# Editing an antibody against a helix-turn-helix protein

The starting design is an antibody Fv whose heavy chain (HC) and light chain (LC) sit against an HTH domain-containing protein from Thiothrix eikelboomii.

Target: MKPFAKVFTLKRWELISELKKFGAVSIYELAKRLDRHYRNVHQDVALLSEWLVIEKDEHGKVFVPWDEIDVRLPLPVAA

Starting design: VH: EVKLLESGGGLVKPGGSLKLSCTASGITVSLDFMSWVRQIPEKRLEWVASIYEDGSTDYPDSVAGRFTISRDNVRNILYLQMSSLRSEDTALYYCARGLDLDYWGQGTLVTVSS VL: DIVMTQAAFSNPVTLGTSASISCRSTKSLVDPDGLNALYWYLQKPGQSPQLLIYQVSKRFSGVPNRFSSSGSGTDFTLRISRVEAEDVGVYYCAQDFNKSMTFGGGTKLEIK

The two are predicted to dock like this:
């Protein structure tokens, strides 16, 4: 599993935020609105779907179903 | 297992029309990026059409306005409608799956000759 | 439009030795927004092309690790260590930087 920081890059946080605003759209339309190459957006959506941040509806449109994302990072216990 | 099988090729006169089919199994054509790629008899590969998951399409200038990619999502078939055919369209036509073109069919031969 | 250039032939190789195939693009394939979309395909005699390498250096499923690829910008190299008889065929590089996929002319690998 990839580390959190490698998955949630600045570009991918921008994608998540903008997709939430857009609602359900095709990956093609998402890439156009973000002014990004389709291949790159397609890969970002696939990765973010593995992390359950993005879901796909029955028509193939993608969307963010959550209002917030919780991140919990346990710190080591000192000896 | 992904299988792609092209059909519909043949001999056609310049200016004619031909519709190619690609029957798919192991994938759903409406859920994938799909493409047609042709191979000129001397070995050159050339992309000629793509269809996105949402049905949007792209073509190179060499075939734009003459070729149309489409699909039948119920029968799981990809099509290439070719019109105003020219001798330089003579090639082996492959359908291929995905952005990476990771699966190819065996090709169907189109010959445009007087 | 991005032109991909390959030599038409590699030098014939002895089985078990290494081979290298070069590919050059007319524009840089560096994508600051994502992964460089450079591909290698093999077309064995009488067969359709098959994917070997994507994203410059990633091997497709089932491709032996004796195939490797490197490069950046405009210059890319496919390397085949310990060449086997079944590696004979034509190797194509391709790019998909801006939705206008183009292929190199192919490099034929021969066993001497």
């Amino acid at each position: 599993m990839k580390p959190f920081a490698k998955v949630f890059t600045l570009k991918r946080w921008e994608l998540i935020s903008e997709l939430k605003k857009f609602g359900a759209v095709s990956i093609y339309e998402l890439a156009k609105r973000l002014d990004r190459h389709y291949r790159n957006v397609h890969q970002d959506v696939a990765l973010l779907s593995e992390w359950l941040v993005i879901e796909k509806d029955e028509h193939g449109k993608v969307f963010v179903p959550w209002d917030e994302i919780d991140v919990r990072l346990p710190l080591p216990v000192a000896a | 297992e992904v299988k792609l099988l092209e059909s519909g090729g043949g001999l056609v006169k310049p200016g004619g029309s031909l519709k190619l089919s690609c029957t798919a199994s192991g994938i759903t054509v409406s859920l994938d990026f799909m493409s047609w790629v042709r191979q000129i008899p001397e070995k050159r590969l050339e992309w000629v059409a793509s269809i996105y998951e949402d049905g949007s399409t792209d073509y190179p200038d060499s075939v734009a306005g003459r070729f149309t990619i489409s699909r039948d999502n119920v029968r799981n078939i990809l099509y290439l409608q070719m019109s105003s055919l020219r001798s330089e369209d003579t090639a082996l036509y492959y359908c291929a799956r995905g952005l990476d073109l990771d699966y190819w069919g065996q090709g169907t031969l189109v010959t445009v000759s007087s | 439009d991005i032109v991909m250039t390959q030599a038409a032939f590699s030098n014939p190789v002895t089985l078990g030795t290494s081979a290298s195939i070069s590919c050059r693009s007319t524009k840089s394939l560096v994508d600051p927004d994502g992964l460089n979309a450079l591909y290698w395909y093999l077309q064995k005699p009488g067969q359709s092309p098959q994917l070997l390498i994507y994203q410059v250096s990633k091997r497709f499923s089932g491709v032996p690790n004796r195939f490797s690829s490197s490069g950046s910008g405009t210059d890319f190299t496919l390397r085949i260590s310990r060449v086997e008889a079944e590696d004979v065929g034509v190797y194509y590089c391709a790019q998909d930087f801006n939705k206008s996929m183009t292929f190199g002319g192919g490099t034929k690998l021969e066993i001497k």

Numbering runs sequentially along each chain, and antibody residues carry HC or LC. All structures and outcomes here are computational predictions, with no experimental measurements behind them.

HC F33, Y52 and L99 gather around the target's Y38, and HC Y52 also meets target Y28. Nearby, HC E53 hydrogen-bonds to target Y38 and H42, and HC D54 to target S26. Target R39 forms salt bridges with HC D100 and LC D96, while LC D33 pairs with target K11 and R36.

Each trial is compared with the working design, the best so far.

## HC F33Y/LC F97A

What does adding a hydroxyl in CDR-H1 and removing a ring in CDR-L3 do?

Prediction: The variant ranks lower. HC F33 lies against target Y38, and the backbone of LC F97 hydrogen-bonds to target H37. The variant cannot be placed reliably, so its contacts are unknown, and either edit could be responsible.

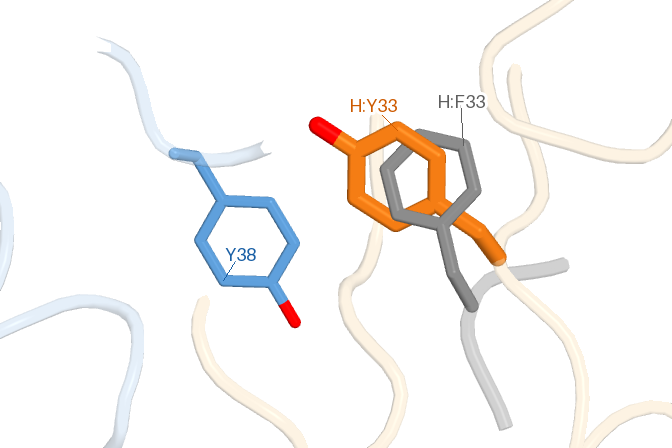
HC F33Y beside target Y38, with the old side chain gray, the new one orange and target residues blue. The close-ups each come from a single predicted structure, whose polar contacts are dashed; only those that persist from model to model count as bonds in the text.

## HC D32E/L99P

How does a longer acid in CDR-H1 fare alongside a proline in CDR-H3?

Prediction: This pair ranks higher and becomes the working design. HC P99 keeps leucine's contacts with target Y38, R39 and H42, though proline cannot donate a backbone hydrogen bond and the one to R39 disappears. Neither acid at HC 32 holds a lasting contact.

HC L31 now reaches target H59 and G60, while hydrogen bonds to target H42 and S26 are lost. Proline may stiffen the loop usefully, but its effect is not isolated.

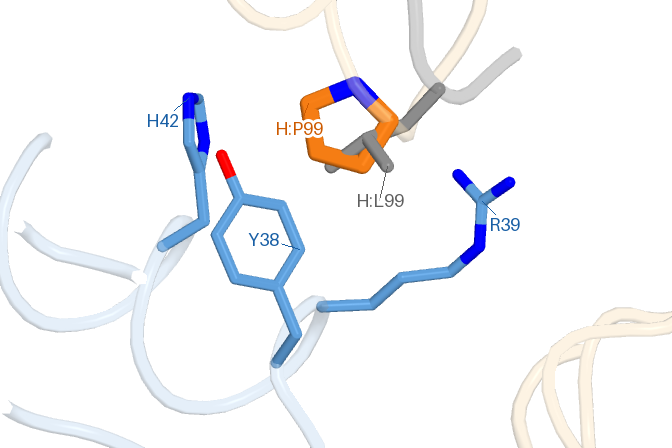
HC L99P with target Y38, R39 and H42.

## HC Y52F/D100S

What if CDR-H2 gives up a hydroxyl and CDR-H3 a charge?

Prediction: By the model, binding is less likely. HC F52 still meets target Y28 and Y38. HC D100 hydrogen-bonds to target Q43 in the working design, and the shorter serine finds no stable partner. That loss may matter, though the missing hydroxyl could too.

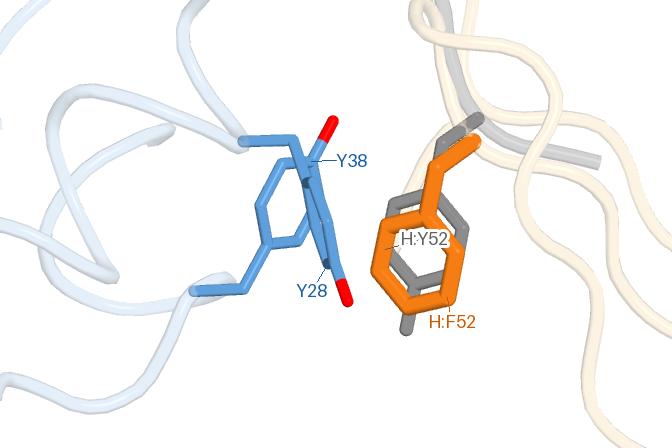
HC Y52F with target Y28 and Y38.

## HC P99R

How does arginine compare with proline in CDR-H3?

Prediction: It ranks far lower. Proline nestles against target Y38, R39 and H42, whereas the arginine variant has no dependable binding position. A long, positive side chain probably crowds this spot and repels target R39.

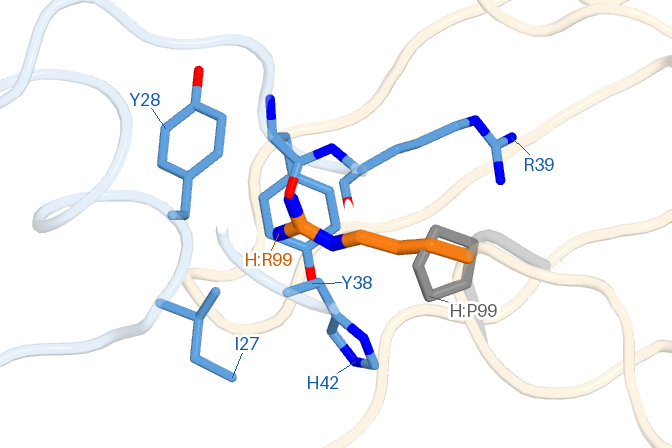
HC P99R laid onto the earlier design's pose, with target I27, Y28, Y38, R39 and H42.

## LC K99L

What comes of trading a CDR-L3 lysine for a hydrophobic residue?

Prediction: The design drops in rank. Lysine has no persistent target contact, and leucine only grazes target R39. HC S56 also loses touch with target Y28, but these small changes do not clearly explain the result.

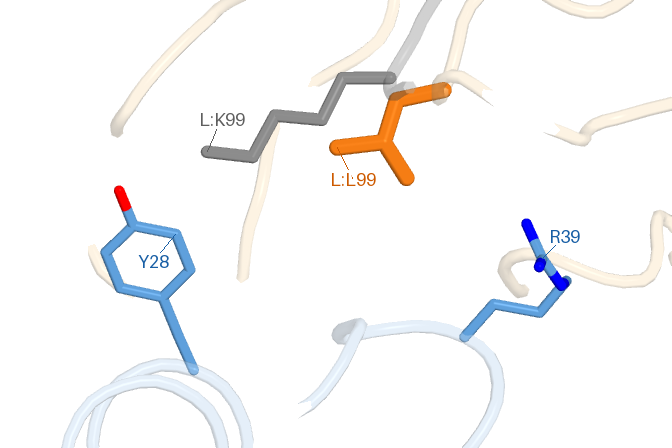
LC K99L with target Y28 and R39.

## HC L31F

How does an aromatic ring do in CDR-H1?

Prediction: The model finds this variant more likely to bind, and it becomes the working design. Like leucine, phenylalanine rests against target H59 and G60. Glycine leaves the backbone exposed, and a broad, flat ring may cover it better, outweighing a lost contact between LC F97 and target H37.

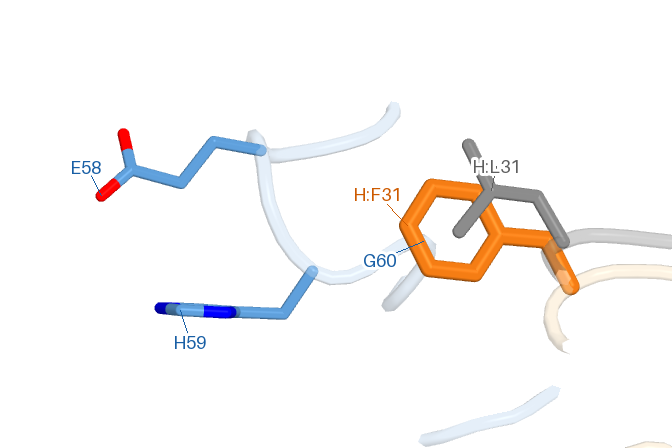
HC L31F with target E58, H59 and G60.

## HC Y52E

What happens when an acid replaces the CDR-H2 tyrosine?

Prediction: The rank falls sharply. HC Y52 touches both target Y28 and Y38, and with glutamate no convincing complex emerges. Those rings probably favor a broad aromatic partner over a carboxylate that prefers water.

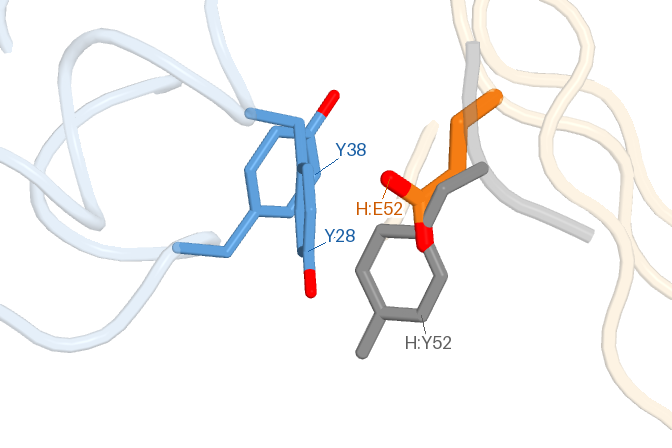
HC Y52E with target Y28 and Y38.

## HC F33H/Y52L

How do histidine in CDR-H1 and leucine in CDR-H2 suit the target's tyrosines?

Prediction: Together they rank much lower. HC H33 keeps contact with target Y38 and adds a hydrogen bond, and HC L52 still touches target Y28 and Y38. However, HC E53 and D54 lose their packing against these rings. Smaller side chains may fill the patch poorly, though the blame cannot be divided.

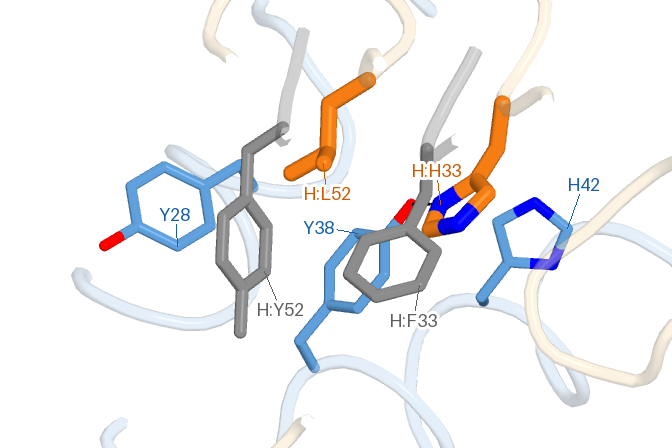
HC F33H/Y52L with target Y28, Y38 and H42.

## LC D31T/Y39K

What follows from making CDR-L1 more positive?

Prediction: Binding becomes far less likely, by the model. In the working design, LC D31 forms a salt bridge with target R39 and a hydrogen bond with target N40. Threonine gives these up and leans on target H37. LC Y39 only brushes target R39 and Q43, and lysine puts a positive charge close to R39. Both changes plausibly make that arginine's surroundings less hospitable.

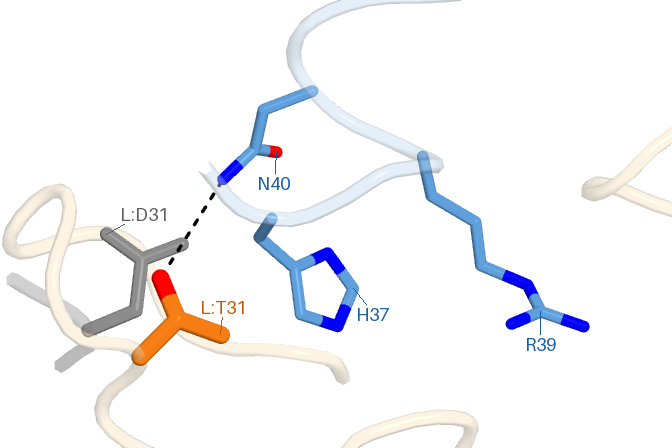
LC D31T with target H37, R39 and N40.

## HC E53D

What difference does shortening a CDR-H2 acid make?

Prediction: Aspartate ranks higher and joins the working design. Glutamate touches and hydrogen-bonds to target Y38. Aspartate instead settles against target S26 and I27 and hydrogen-bonds to the backbone of target I27 and Y28. These residues begin a helix, where exposed backbone NH groups suit a carboxylate, which may explain the gain.

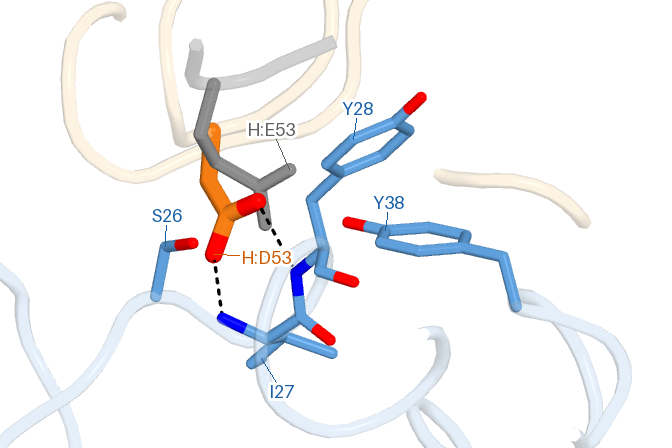
HC E53D with target S26, I27, Y28 and Y38.

## LC F97Y

What does a hydroxyl on the CDR-L3 ring change?

Prediction: The rank is about the same, so the edit is not kept. Phenylalanine skims target H37 and R39. Tyrosine sits closer to H37 and makes a backbone hydrogen bond to it, with no evident benefit.

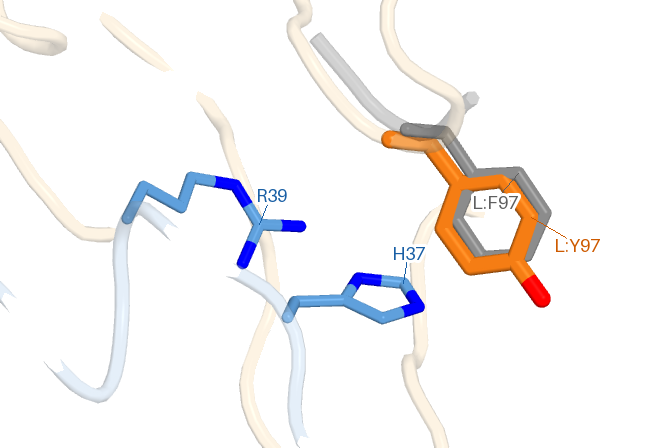
LC F97Y with target H37 and R39.

## HC S56H/LC L35K

How do histidine in CDR-H2 and lysine in CDR-L1 fare together?

Prediction: They rank higher, and both enter the working design. HC H56 keeps serine's contact with target Y28 and may offer it more surface. LC L35 grazes target N40, while its replacement sits near target R12, a normally unfavorable pairing of like charges.

Hydrogen bonds appear from HC E32, D53 and D54 to target H42, Y38 and S26, respectively, and LC D31 loses its salt bridge to target R39. The heavy chain may be better seated, but neither edit can claim the gain alone.

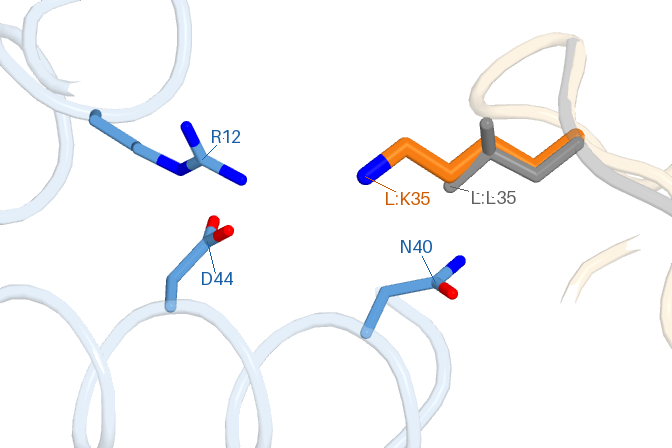
LC L35K with target R12, N40 and D44.

## LC F97Y in the updated design

How does this CDR-L3 tyrosine behave in the current background?

Prediction: Again the rank hardly moves, and phenylalanine stays. Its packing against target H37 gives way to backbone hydrogen bonds with target H37 and R39. Either ring seems acceptable here.

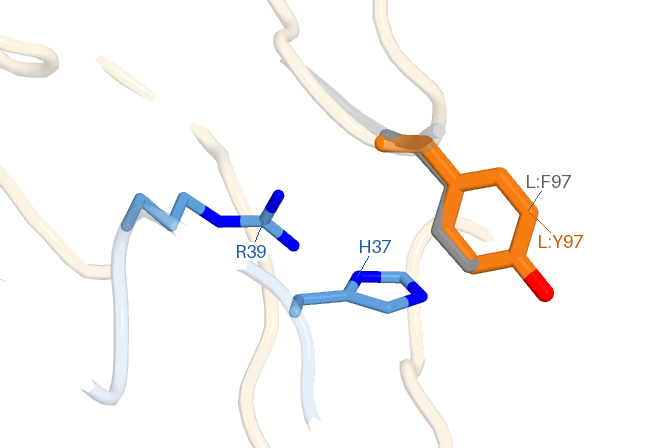
LC F97Y with target H37 and R39.

## LC S100R

What does arginine do further along CDR-L3?

Prediction: The variant is about as likely to bind, by the model, and is set aside. Neither side chain holds a target contact. Target R39 switches its salt bridge from LC D96 to LC D31, perhaps an even trade.

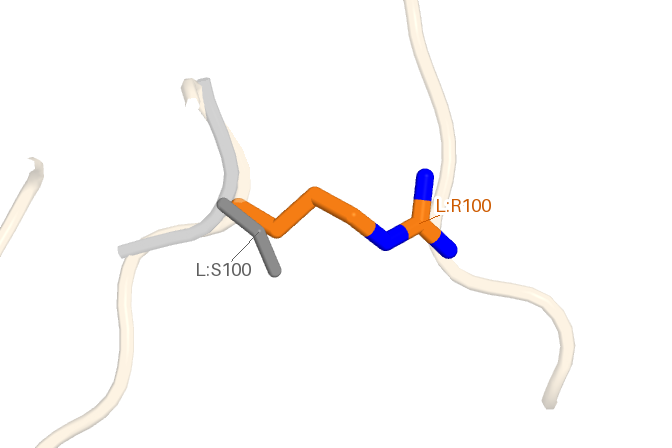
LC S100R, with no target residue close enough to draw.

## HC Y52K

How does lysine compare with the CDR-H2 tyrosine?

Prediction: It ranks far below the working design. Lysine still touches target Y28 and Y38, and HC E32 gains a salt bridge with target K56. Although cations can pair with aromatic rings, a thin, flexible chain probably cannot match tyrosine's fit here.

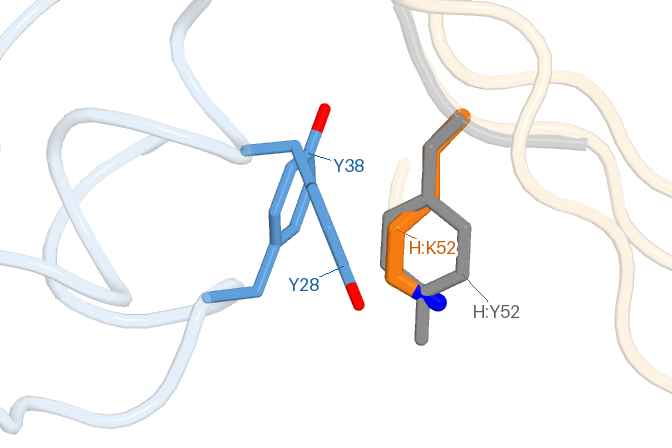
HC Y52K with target Y28 and Y38.

## HC D53E/D54G

What if one CDR-H2 acid lengthens and its neighbor becomes glycine?

Prediction: The model rates binding much less likely. HC E53 retains aspartate's contacts, including those to the target backbone. Glycine loses HC D54's hydrogen bond to target S26 and its packing against target S26 and Y28, and HC E32 lets go of target H42. The missing side chain is a plausible cause, but glutamate at HC 53 also ranks below aspartate in the earlier comparison.

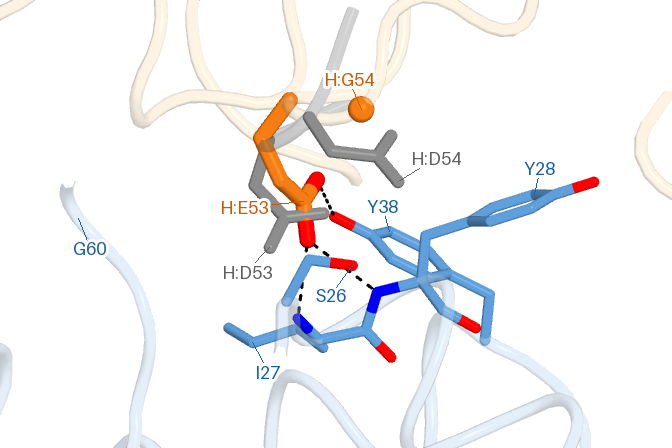
HC D53E/D54G with target S26, I27, Y28, Y38 and G60.

## LC P32S

How does serine do in place of the CDR-L1 proline?

Prediction: The two rank about level, and proline remains. Proline rests on target H37, while serine only brushes target H37 and K11. LC D31 picks up contact with H37, which may compensate.

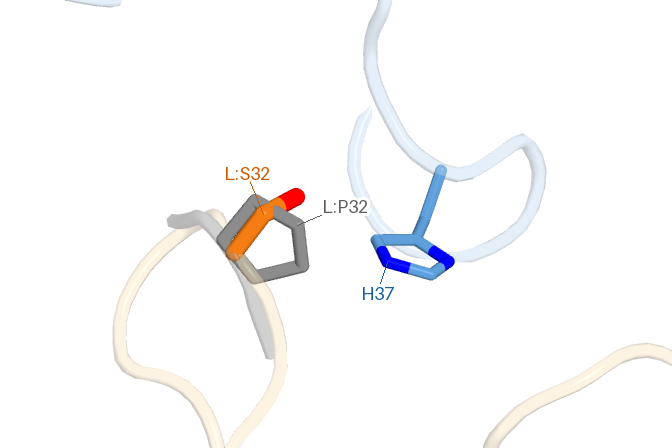
LC P32S with target H37.

## HC D54L

What happens when this CDR-H2 aspartate becomes a similarly shaped hydrophobic residue?

Prediction: The design ranks far lower. Aspartate hydrogen-bonds to target S26 and lies against target Y28, while the leucine variant yields no trustworthy placement. Leucine, like glycine, cannot make that side-chain hydrogen bond, suggesting the site needs a polar partner.

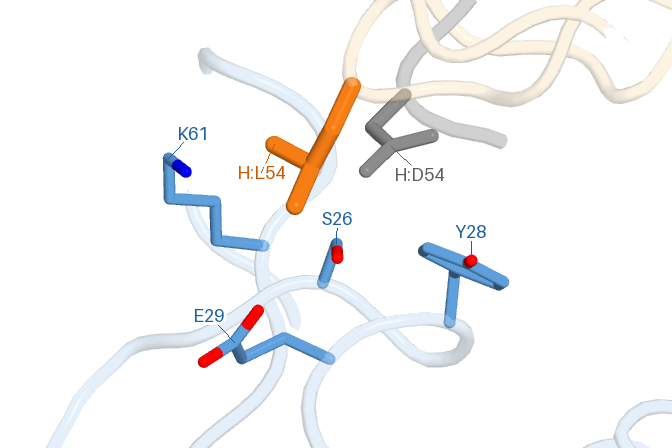
HC D54L with target S26, Y28, E29 and K61.

## The resulting design

The overall best carries HC L31F/D32E/E53D/S56H/L99P and LC L35K. It ranks far above the start, with a confidently predicted interface.

Sequence: VH: EVKLLESGGGLVKPGGSLKLSCTASGITVSFEFMSWVRQIPEKRLEWVASIYDDGHTDYPDSVAGRFTISRDNVRNILYLQMSSLRSEDTALYYCARGPDLDYWGQGTLVTVSS VL: DIVMTQAAFSNPVTLGTSASISCRSTKSLVDPDGKNALYWYLQKPGQSPQLLIYQVSKRFSGVPNRFSSSGSGTDFTLRISRVEAEDVGVYYCAQDFNKSMTFGGGTKLEIK

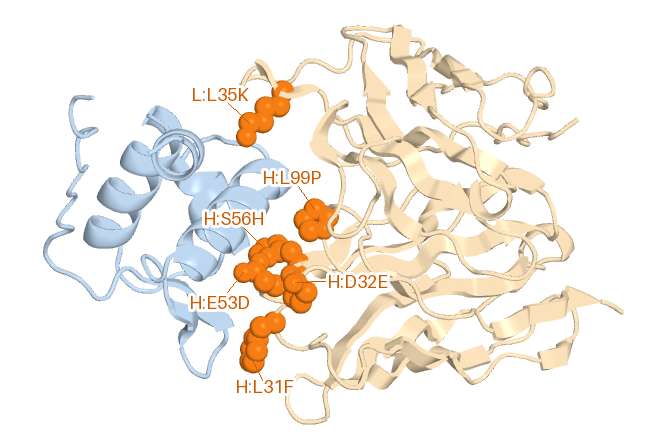
The whole final complex, with the target pale blue, the binder pale orange and side chains that differ from the start as orange spheres.

## What this target wants

The predictions favor aromatic cover for target Y28 and Y38. Keep tyrosine at HC 52, where either charge fares very badly, and phenylalanine at HC 33, though that position is only tested in pairs. Target H59 and G60 prefer phenylalanine to leucine at HC 31.

At target S26, I27 and Y28, the model favors short acids: aspartate at HC 53 for the backbone and at HC 54 for the serine. Avoid leucine at HC 54.

Around target R39, it favors compact proline over arginine at HC 99, with acids nearby at LC 31, LC 96 and HC 100. LC D33 serves target K11 and R36 throughout the starting and final designs, though it is untested. Avoid placing positive charge directly against R39, and keep lysine over leucine at LC 99, for reasons the contacts leave unclear. LC 32, 97 and 100 tolerate the substitutions tried singly, with no predicted gain.